The target is an antibiotic biosynthesis monooxygenase from Ktedonobacterales.

Target sequence: MIIVVFKHRPRAGVNLQEYDQFIKDLYLLGKQIPGFLSVSEYSAENGDRVAIEHFATMQALEQWRAFPEHIRMIQLGWERFYGSYTAQVCTTVSSVSWSVDSPVVKEEKG

Starting nanobody (numbered sequentially along the chain, not by an antibody scheme): QVQLQESGGGLVQPGGSLRLSCAASGRTFTIAVSSWFRQAPGKEREFVATANRDGSITFYADSVQGRFTVSRDNAKNTVYLQMNSLKPEDTAVYYCAILASGEDGTEQYYWGQGTQVTVSS

Predicted starting complex, target first:
């Protein structure tokens, strides 16, 4: 499994509602790529934002990287929305999951 | 720490051809994606073409499909845009962009300064 961690800090004064709509529309298109498994978005109290994207294969990530709407969103973010960002591409070494609603521990090797 | 330099722009008649070059230099990196964008006066920058590392994945804007071709020479760290059958509406500043992948898995986009293409009689 391939994981992308995209962390950014928005510019002061930007229209975050507009950004959120653009990114929502982009991820709807991205989920149509075979092997784009999921995206989870988080906001921190200090204003940082993180998107965690999961891909089944490196091929799916390469489709996403080259996807024109994705590249346009990165360019738009660089011009209008991002004050700073970091993106890291990672591979899963192992994973563990648990839920109070399903208390059996699920352990997976990447 | 990656620097991009576009070249090959100029004035050309409708129906003509140009080949743009984008030379990348700097620290050790791998080009994961190479892209071309363009910006006409008074307009937003628009997507033109993109290719992944080995060219197995490419995308072209509908307006240039069949006329423009991306390629690269990895030995020279140079990306090319071959533009054929040029039209006046292709007049713009053309920008190259790359997604550079570092050894630690960090990825960052870099943008060139642009080269002017003018298609006019």
């Amino acid at each position: 499994m391939i994981i992308v961690v995209f962390k950014h800090r928005p510019r002061a004064g930007v229209n975050l509602q507009e950004y959120d709509q653009f990114i929502k529309d982009l991820y709807l298109l991205g989920k149509q790529i075979p092997g784009f498994l999921s995206v989870s978005e988080y906001s921190a109290e200090n204003g940082d934002r993180v998107a965690i994207e999961h891909f089944a294969t490196m091929q799916a990530l390469e489709q996403w990287r080259a996807f024109p709407e994705h590249i346009r969103m990165i360019q738009l973010g660089w011009e209008r929305f991002y004050g700073s960002y970091t993106a890291q591409v990672c591979t899963t070494v192992s994973s563990v999951s648990w839920s109070v609603d399903s208390p059996v521990v699920k352990e997976e090797k990447g | 720490q990656v620097q991009l330099q576009e070249s090959g722009g100029g004035l050309v008649q409708p129906g003509g051809s140009l080949r743009l070059s984008c030379a990348a230099s700097g620290r050790t990196f791998t080009i994961a994606v190479s892209s071309w964008f363009r910006q006409a006066p008074g307009k937003e920058r628009e997507f033109v073409a993109t290719a992944n590392r080995d060219g197995s994945i490419t995308f072209y804007a509908d307006s240039v499909q069949g006329r423009f071709t991306v390629s690269r020479d990895n030995a020279k760290n140079t990306v090319y845009l071959q533009m054929n059958s040029l039209k006046p509406e292709d007049t713009a500043v053309y920008y190259c962009a790359i997604l550079a992948s570092g050894e630690d898995g960090t990825e960052q986009y870099y943008w060139g300064q642009g080269t002017q293409v003018t298609v006019s009689s």

All structures and outcomes here are computed rather than measured, with each effect judged by comparing predicted interfaces.

## Round 1: V33D

The binder's Val33, in CDR1, packs against Arg65 and Ala66 on a target helix. The V33D variant shows reduced predicted binding compared with the starting design.

No reliable pose emerges for it. Aspartate might look like a natural partner for arginine, but the starting interface apparently cannot absorb the swap, and the cause stays open. Val33 remains.

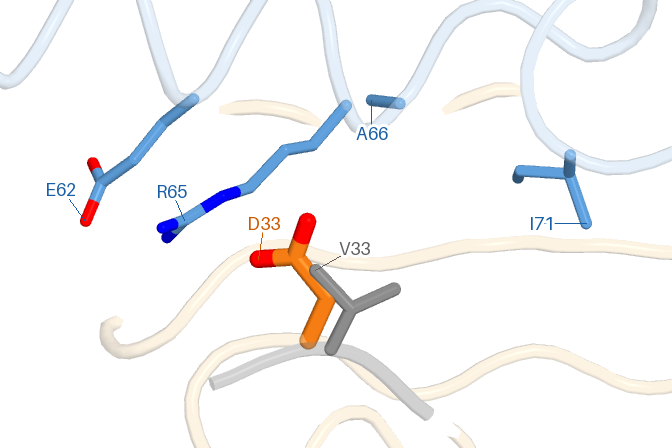
V33D near target Glu62, Arg65, Ala66 and Ile71, with the old side chain gray, the new one orange and the target's residues blue. These views use one predicted model apiece and draw its polar contacts as dashes; the text goes by what most predictions agree on, which may be fewer bonds.

## Round 2: I57Q

Ile57, in CDR2, lies against the target's Glu62 and Gln63. Predicted affinity after I57Q stands below that of the current lead, still the starting design.

Again the complex cannot be placed with confidence. Even polar residues have nonpolar stems, and isoleucine may cover those better than a flexible glutamine does. Ile57 stays.

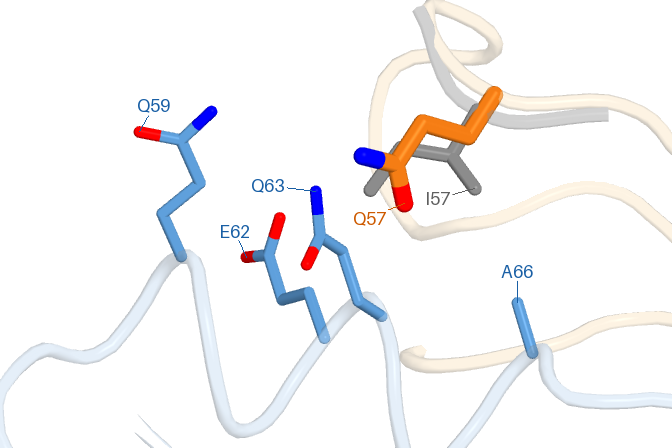
I57Q beside target Glu62, Gln63 and Ala66.

## Round 3: G105A, T106S, E107K, Y109K

These mutations all fall in CDR3. Gly105 and Glu107 make backbone-to-backbone hydrogen bonds with target Val89 and Ala87, respectively, and Glu107 also forms a salt bridge with Arg65 and packs on Val89. Thr106 grazes target Ala87 and Gln88, while Tyr109 rests on Ile71 and Ile74. Carrying all four mutations, the binder is predicted to interact far more weakly than the current lead.

There is no trustworthy pose. Reversing the charge opposite target Arg65 is a plausible culprit, as is putting lysine against isoleucines, but the effects cannot be separated. None is kept.

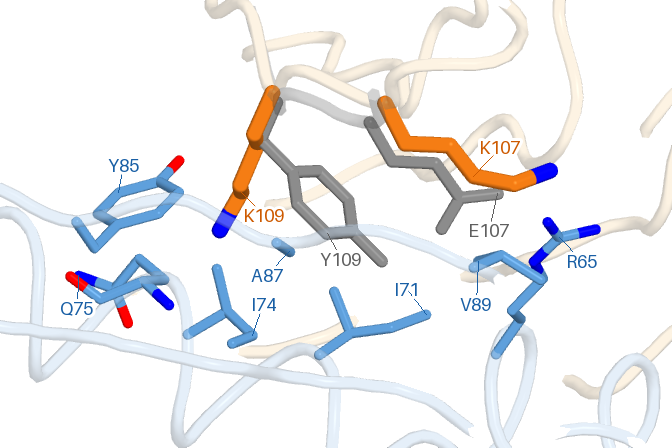
Y109K and E107K laid onto the earlier design's pose, with target Arg65, Ile71, Ile74, Ala87 and Val89.

## Round 4: D104Y, T106W, Q108M

Also in CDR3, Asp104 has no steady partner, Thr106 skims target Ala87 and Gln88, and Gln108 only brushes Tyr85. In the prediction, this set of changes seems to help.

Tyr104 makes a backbone hydrogen bond to target Gln88, Met108 packs on Tyr85, and the binder's Tyr109 gains a backbone hydrogen bond to Tyr85 too. Trp106 still touches only lightly. The loop probably sits better along the target strand, though no single mutation can take the credit. This becomes the current lead.

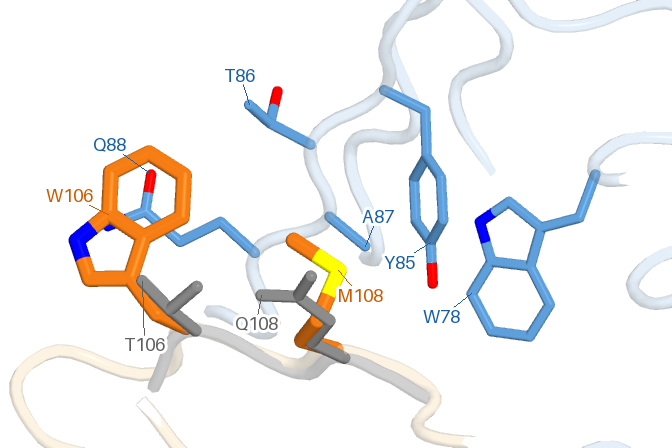
T106W and Q108M along target Tyr85, Thr86, Ala87 and Gln88.

## Round 5: W106D, M108P, Y109F

Trp106 lightly touches target Ala87 and Gln88, Met108 packs on Tyr85, and Tyr109 contacts Ile74 while its backbone bonds to Tyr85. If these mutations go ahead, the current lead is expected to remain much the better binder.

Phe109 retains target Ile74, but Asp106 and Pro108 make no steady contact, and the backbone bonds from binder positions 104, 105 and 109 disappear. Proline restricts the backbone and lacks an amide hydrogen, so it could be disrupting the strand pairing, although it is not tested alone. All three are dropped.

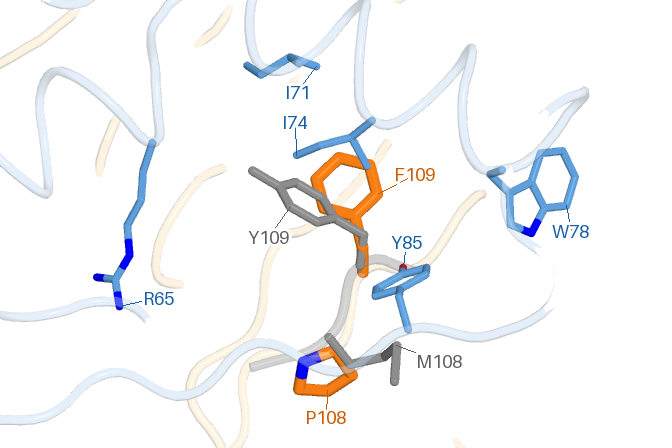
Y109F and M108P near target Ile74, Trp78 and Tyr85.

## Round 6: S35I

Ser35, at the end of CDR1, touches the target's Ile71. The S35I variant shows improved binding in the model.

Ile35 keeps that contact, and the binder's framework Phe47 now reaches Ile71 as well. Replacing a small hydroxyl-bearing side chain with a larger hydrocarbon likely gives this target residue a snugger nonpolar pocket. S35I joins the current lead.

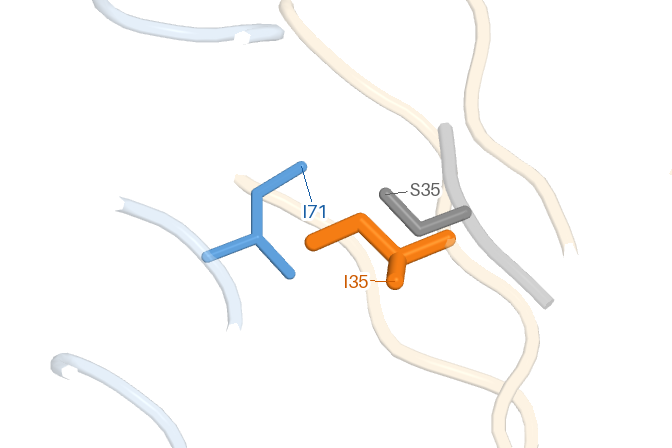
S35I against target Ile71.

## Round 7: Y104I

Tyr104, in CDR3, hydrogen-bonds to target Gln88 through its backbone. Computed affinity after Y104I falls below that of the current lead.

Ile104 has no lasting contact. The binder's Trp106, which in the current lead has settled onto the target strand, loses Ala87 and Gln88, and Phe47 loses Ile71. Since the missing bond belongs to the backbone, the side chain probably acts indirectly by shaping the loop. Tyr104 is retained.

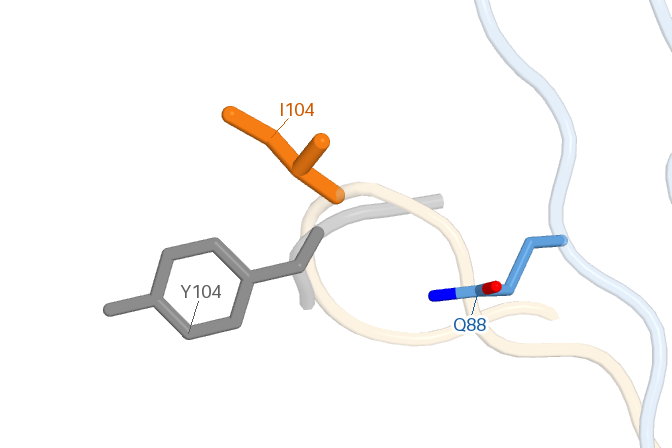
Y104I next to target Gln88.

## Round 8: N52Q

Asn52, in CDR2, hydrogen-bonds to target Glu62. With N52Q, the modelled interaction is far weaker than the current lead's.

Gln52 packs on Glu62 and bonds to its backbone instead. The binder's Phe59 loses target Pro68, while its Glu44 gains a salt bridge with Arg72. The longer side chain may nudge CDR2 out of place, but these shifts hardly explain so large a drop. Asn52 stays.

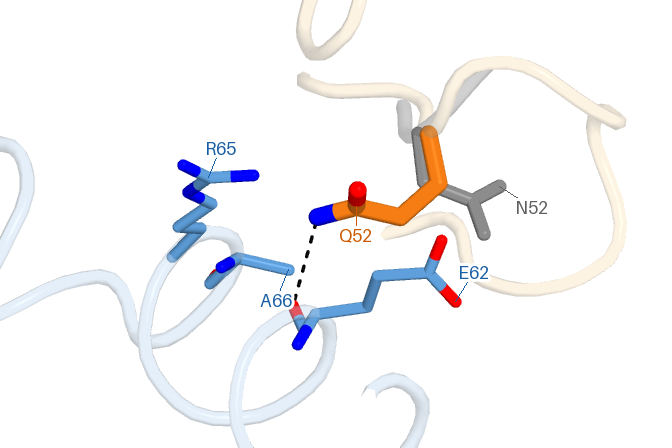
N52Q with target Glu62, Arg65 and Ala66.

## Round 9: F59W, L99W, W106K

Phe59 in CDR2 covers target Ala66 and Pro68. In CDR3, Leu99 leans on target Arg65, and Trp106 lies across Thr86, Ala87 and Gln88. This combination seems to hurt predicted binding badly.

Trp59 keeps the same partners, Trp99 trades target Arg65 for Ile71 and Ile74, and Lys106 scarcely reaches the strand. Crowding by the new rings and loss of the broad aromatic face at 106 are both possible causes. The current lead is unchanged.

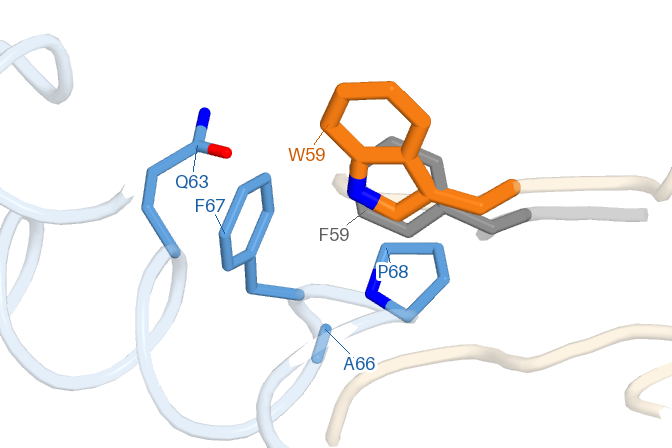
F59W over target Ala66, Phe67 and Pro68.

## Round 10: N52F, F59I, L99V

Asn52 bonds to target Glu62, Phe59 sits on Ala66 and Pro68, and Leu99 contacts Arg65. Should these mutations go in, the current lead is predicted to be the better binder by a wide margin.

The model finds no convincing pose. Phenylalanine cannot supply the side-chain hydrogen bond at 52, and the two smaller, beta-branched replacements may fit the helical surface poorly. The blame cannot be divided, and the set is discarded.

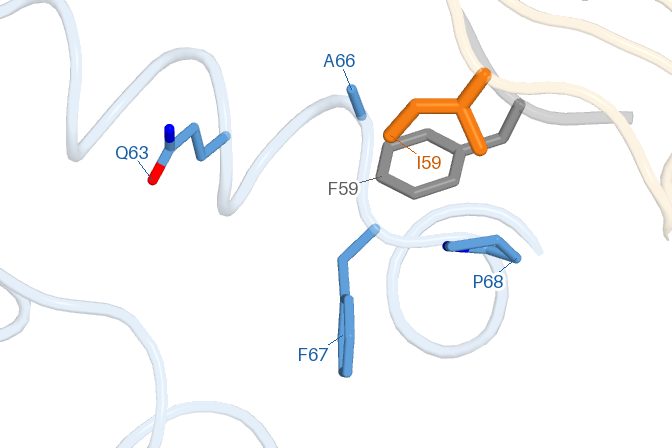
F59I near target Gln63, Ala66 and Pro68.

## Round 11: I57V, L99T, G105Y, Y109F

Ile57 packs on target Glu62 and Gln63, Leu99 on Arg65, and Tyr109 on Ile74 and Tyr85, with a backbone bond to the latter. Gly105 pairs with the backbone of target Val89. The variant with all four mutations shows sharply reduced predicted binding.

Its pose is too uncertain to read. Glycine allows backbone shapes that tyrosine does not, and shortening 57 and 99 could cost packing, but these are guesses. Nothing carries forward.

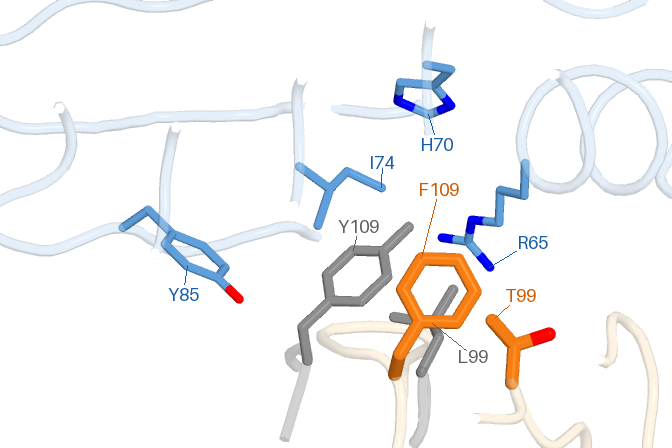
Y109F and L99T with target Arg65, His70, Ile74 and Tyr85.

## Round 12: A32L, V33D, G55L, G102L

In CDR1, Ala32 just reaches target Arg65 and Val33 packs against it. Gly55 in CDR2 and Gly102 in CDR3 have no regular target contact. Predicted affinity after these mutations stands above that of the current lead.

The contacts don't explain the gain. Leu32 still only grazes Arg65, Asp33 packs on it without a salt bridge, and Leu55 and Leu102 stay clear of the target. Replacing glycines might stiffen the loops. All four are adopted, including the V33D that scored poorly alone in round 1, which suggests that its surroundings matter.

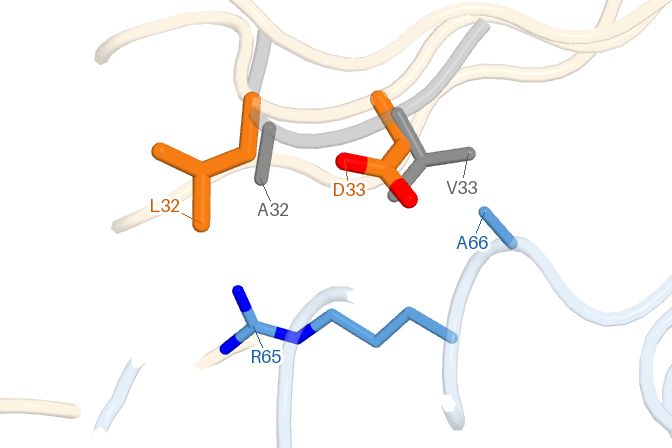
V33D and A32L beside target Arg65 and Ala66.

## Round 13: D33F

Asp33 now rests against target Arg65. Carrying D33F, the binder forms a weaker predicted interaction than the current lead does.

Phe33 touches both Arg65 and Ala66, but the binder's Phe59 comes away from target Pro68. A hydrophobic ring here apparently offers no advantage and may disturb neighboring packing. Asp33 is kept.

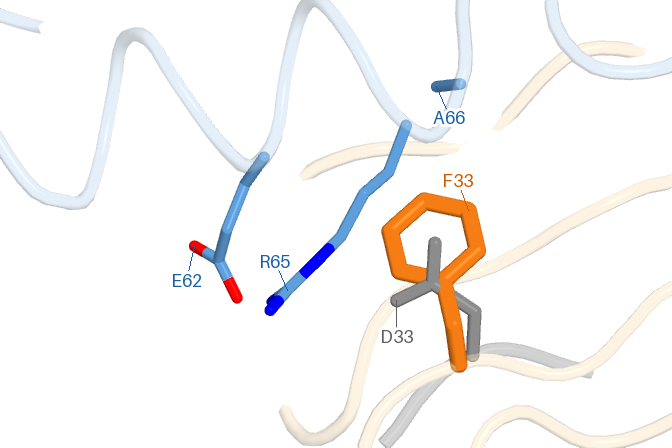
D33F near target Glu62, Arg65 and Ala66.

## Round 14: F59L

Phe59 packs on target Ala66 and Pro68. The F59L change seems to do next to nothing to predicted binding.

Leu59 reaches the same residues, so this patch probably needs nonpolar cover more than an aromatic ring as such. With no gain, the current lead keeps Phe59.

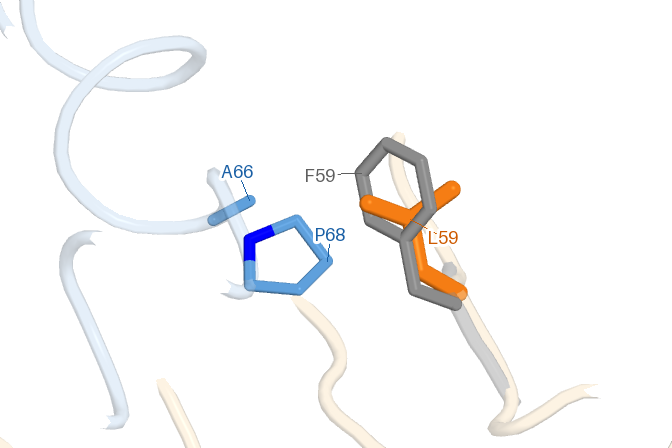
F59L against target Ala66 and Pro68.

## Round 15: D33V

This mutation restores the original valine where Asp33 contacts target Arg65. If D33V goes ahead, the current lead is computed to stay the better binder.

Val33 still packs on Arg65. The binder's Asn52 picks up a hydrogen bond to target Glu62, but its Asp54 also comes near that glutamate, where like charges may repel. The comparison isolates position 33: in this background aspartate is favored over valine, the reverse of round 1. Asp33 stays.

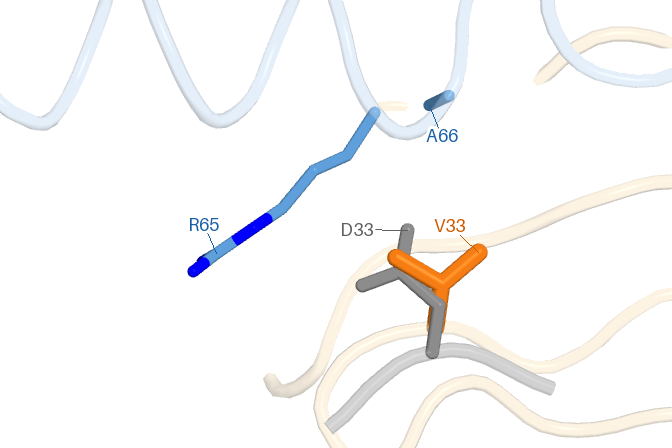
D33V alongside target Arg65 and Ala66.

## Round 16: I35S, S56D, L102N, W106V

Ile35 packs on target Ile71, and Trp106 spans Thr86, Ala87 and Gln88. Ser56 in CDR2 and Leu102 in CDR3 lack steady partners. This variant shows greatly reduced binding in the prediction.

No dependable pose is found. Undoing round 6 probably contributes, and valine offers the strand much less surface than tryptophan, but the individual costs are unknown. The mutations are set aside.

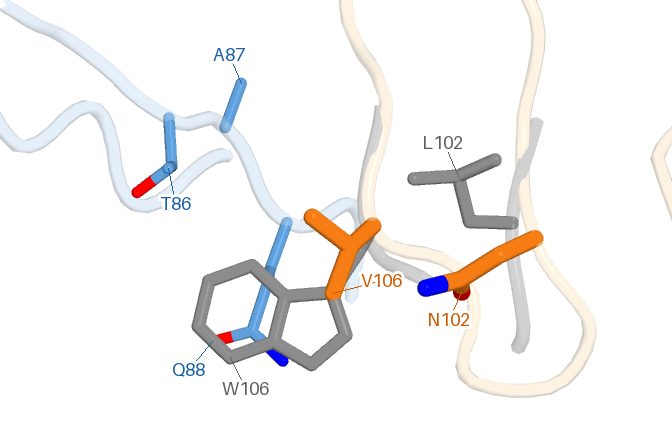
W106V and L102N, with target Thr86, Ala87 and Gln88.

## Round 17: D33G

D33G removes the side chain with which Asp33 touches target Arg65. Modelled affinity afterward stands about level with that of the current lead.

Gly33 makes no steady contact, so the aspartate's contact with Arg65 looks dispensable. Its edge over valine and phenylalanine may come from avoiding hydrophobic bulk rather than from charge attraction. The current lead retains Asp33.

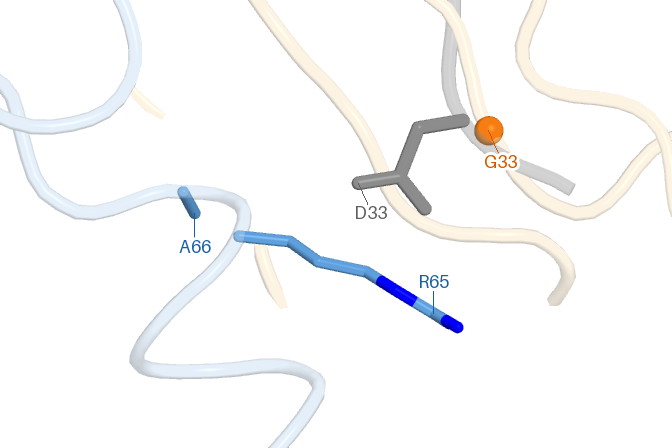
D33G near target Arg65 and Ala66.

## Round 18: T50P

Thr50, at the start of CDR2, packs on target Ala66 and Ile71. With T50P, the binder's expected interaction is much weaker than the current lead's.

Pro50 keeps only Ile71, and the binder's Phe37 loses target Ile71 and Gln75. New contacts from binder Phe47 to Arg72 and Asn52 to Glu62 do not compensate. Proline probably distorts the nanobody strand that supports this face. Thr50 remains.

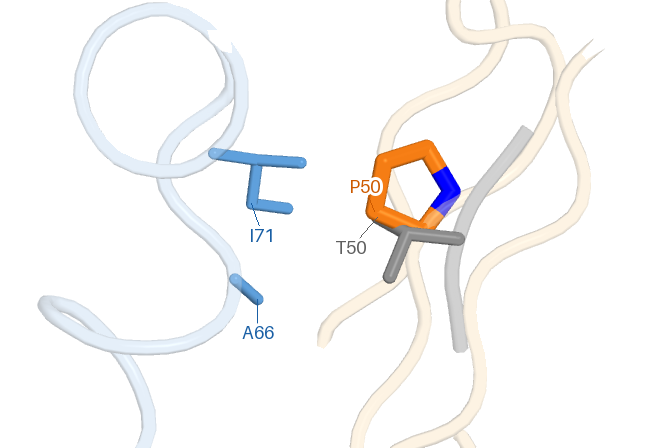
T50P with target Ala66 and Ile71.

## The final design and what the target favors

The best design overall is the round 12 variant, carrying A32L, V33D, S35I, G55L, G102L, D104Y, T106W and Q108M. It has a confidently modelled interface and is predicted to bind far better than the start.

Final sequence: QVQLQESGGGLVQPGGSLRLSCAASGRTFTILDSIWFRQAPGKEREFVATANRDLSITFYADSVQGRFTVSRDNAKNTVYLQMNSLKPEDTAVYYCAILASLEYGWEMYYWGQGTQVTVSS

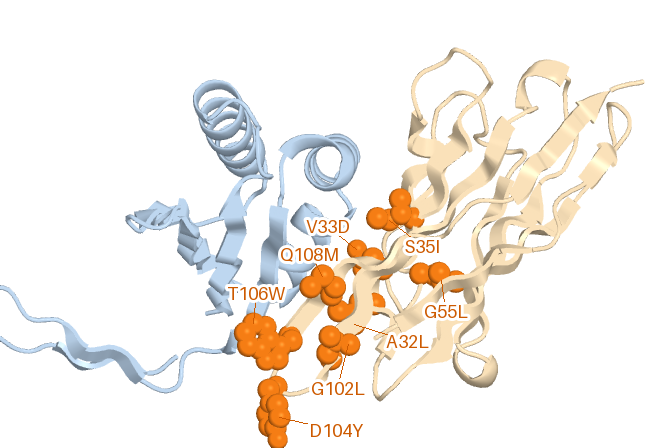
The whole final complex, with the target pale blue, the binder pale orange and side chains that differ from the start as orange spheres.

On the target's helices, the predictions favor fitted, mostly nonpolar packing. The binder's Ile35, Phe37, Phe47 and Thr50 surround target Ile71, with isoleucine clearly preferred to serine at 35. Binder Tyr109 covers Ile74, and Trp111 covers Gln75 and Trp78. In CDR2, the predictions favor isoleucine over glutamine at 57, asparagine over glutamine at 52, and either phenylalanine or leucine at 59.

Along the target strand from Tyr85 to Val89, they favor a CDR3 that keeps its backbone hydrogen bonds through Tyr104, Gly105 and Glu107, with large side chains such as Trp106 and Met108 lying alongside. Target Arg65 is met by the binder's acidic Glu107 and nonpolar Leu99, although these two, like Gly105, Trp106, Met108 and Tyr109, are only ever changed in groups.

The predictions disfavor proline at binder position 50, isoleucine at 104 and combinations that disturb the CDR3 pairing. At 33, the final background prefers aspartate or glycine to valine or phenylalanine, but aspartate fares worse than valine in the starting design, so that preference needs rechecking in any new background.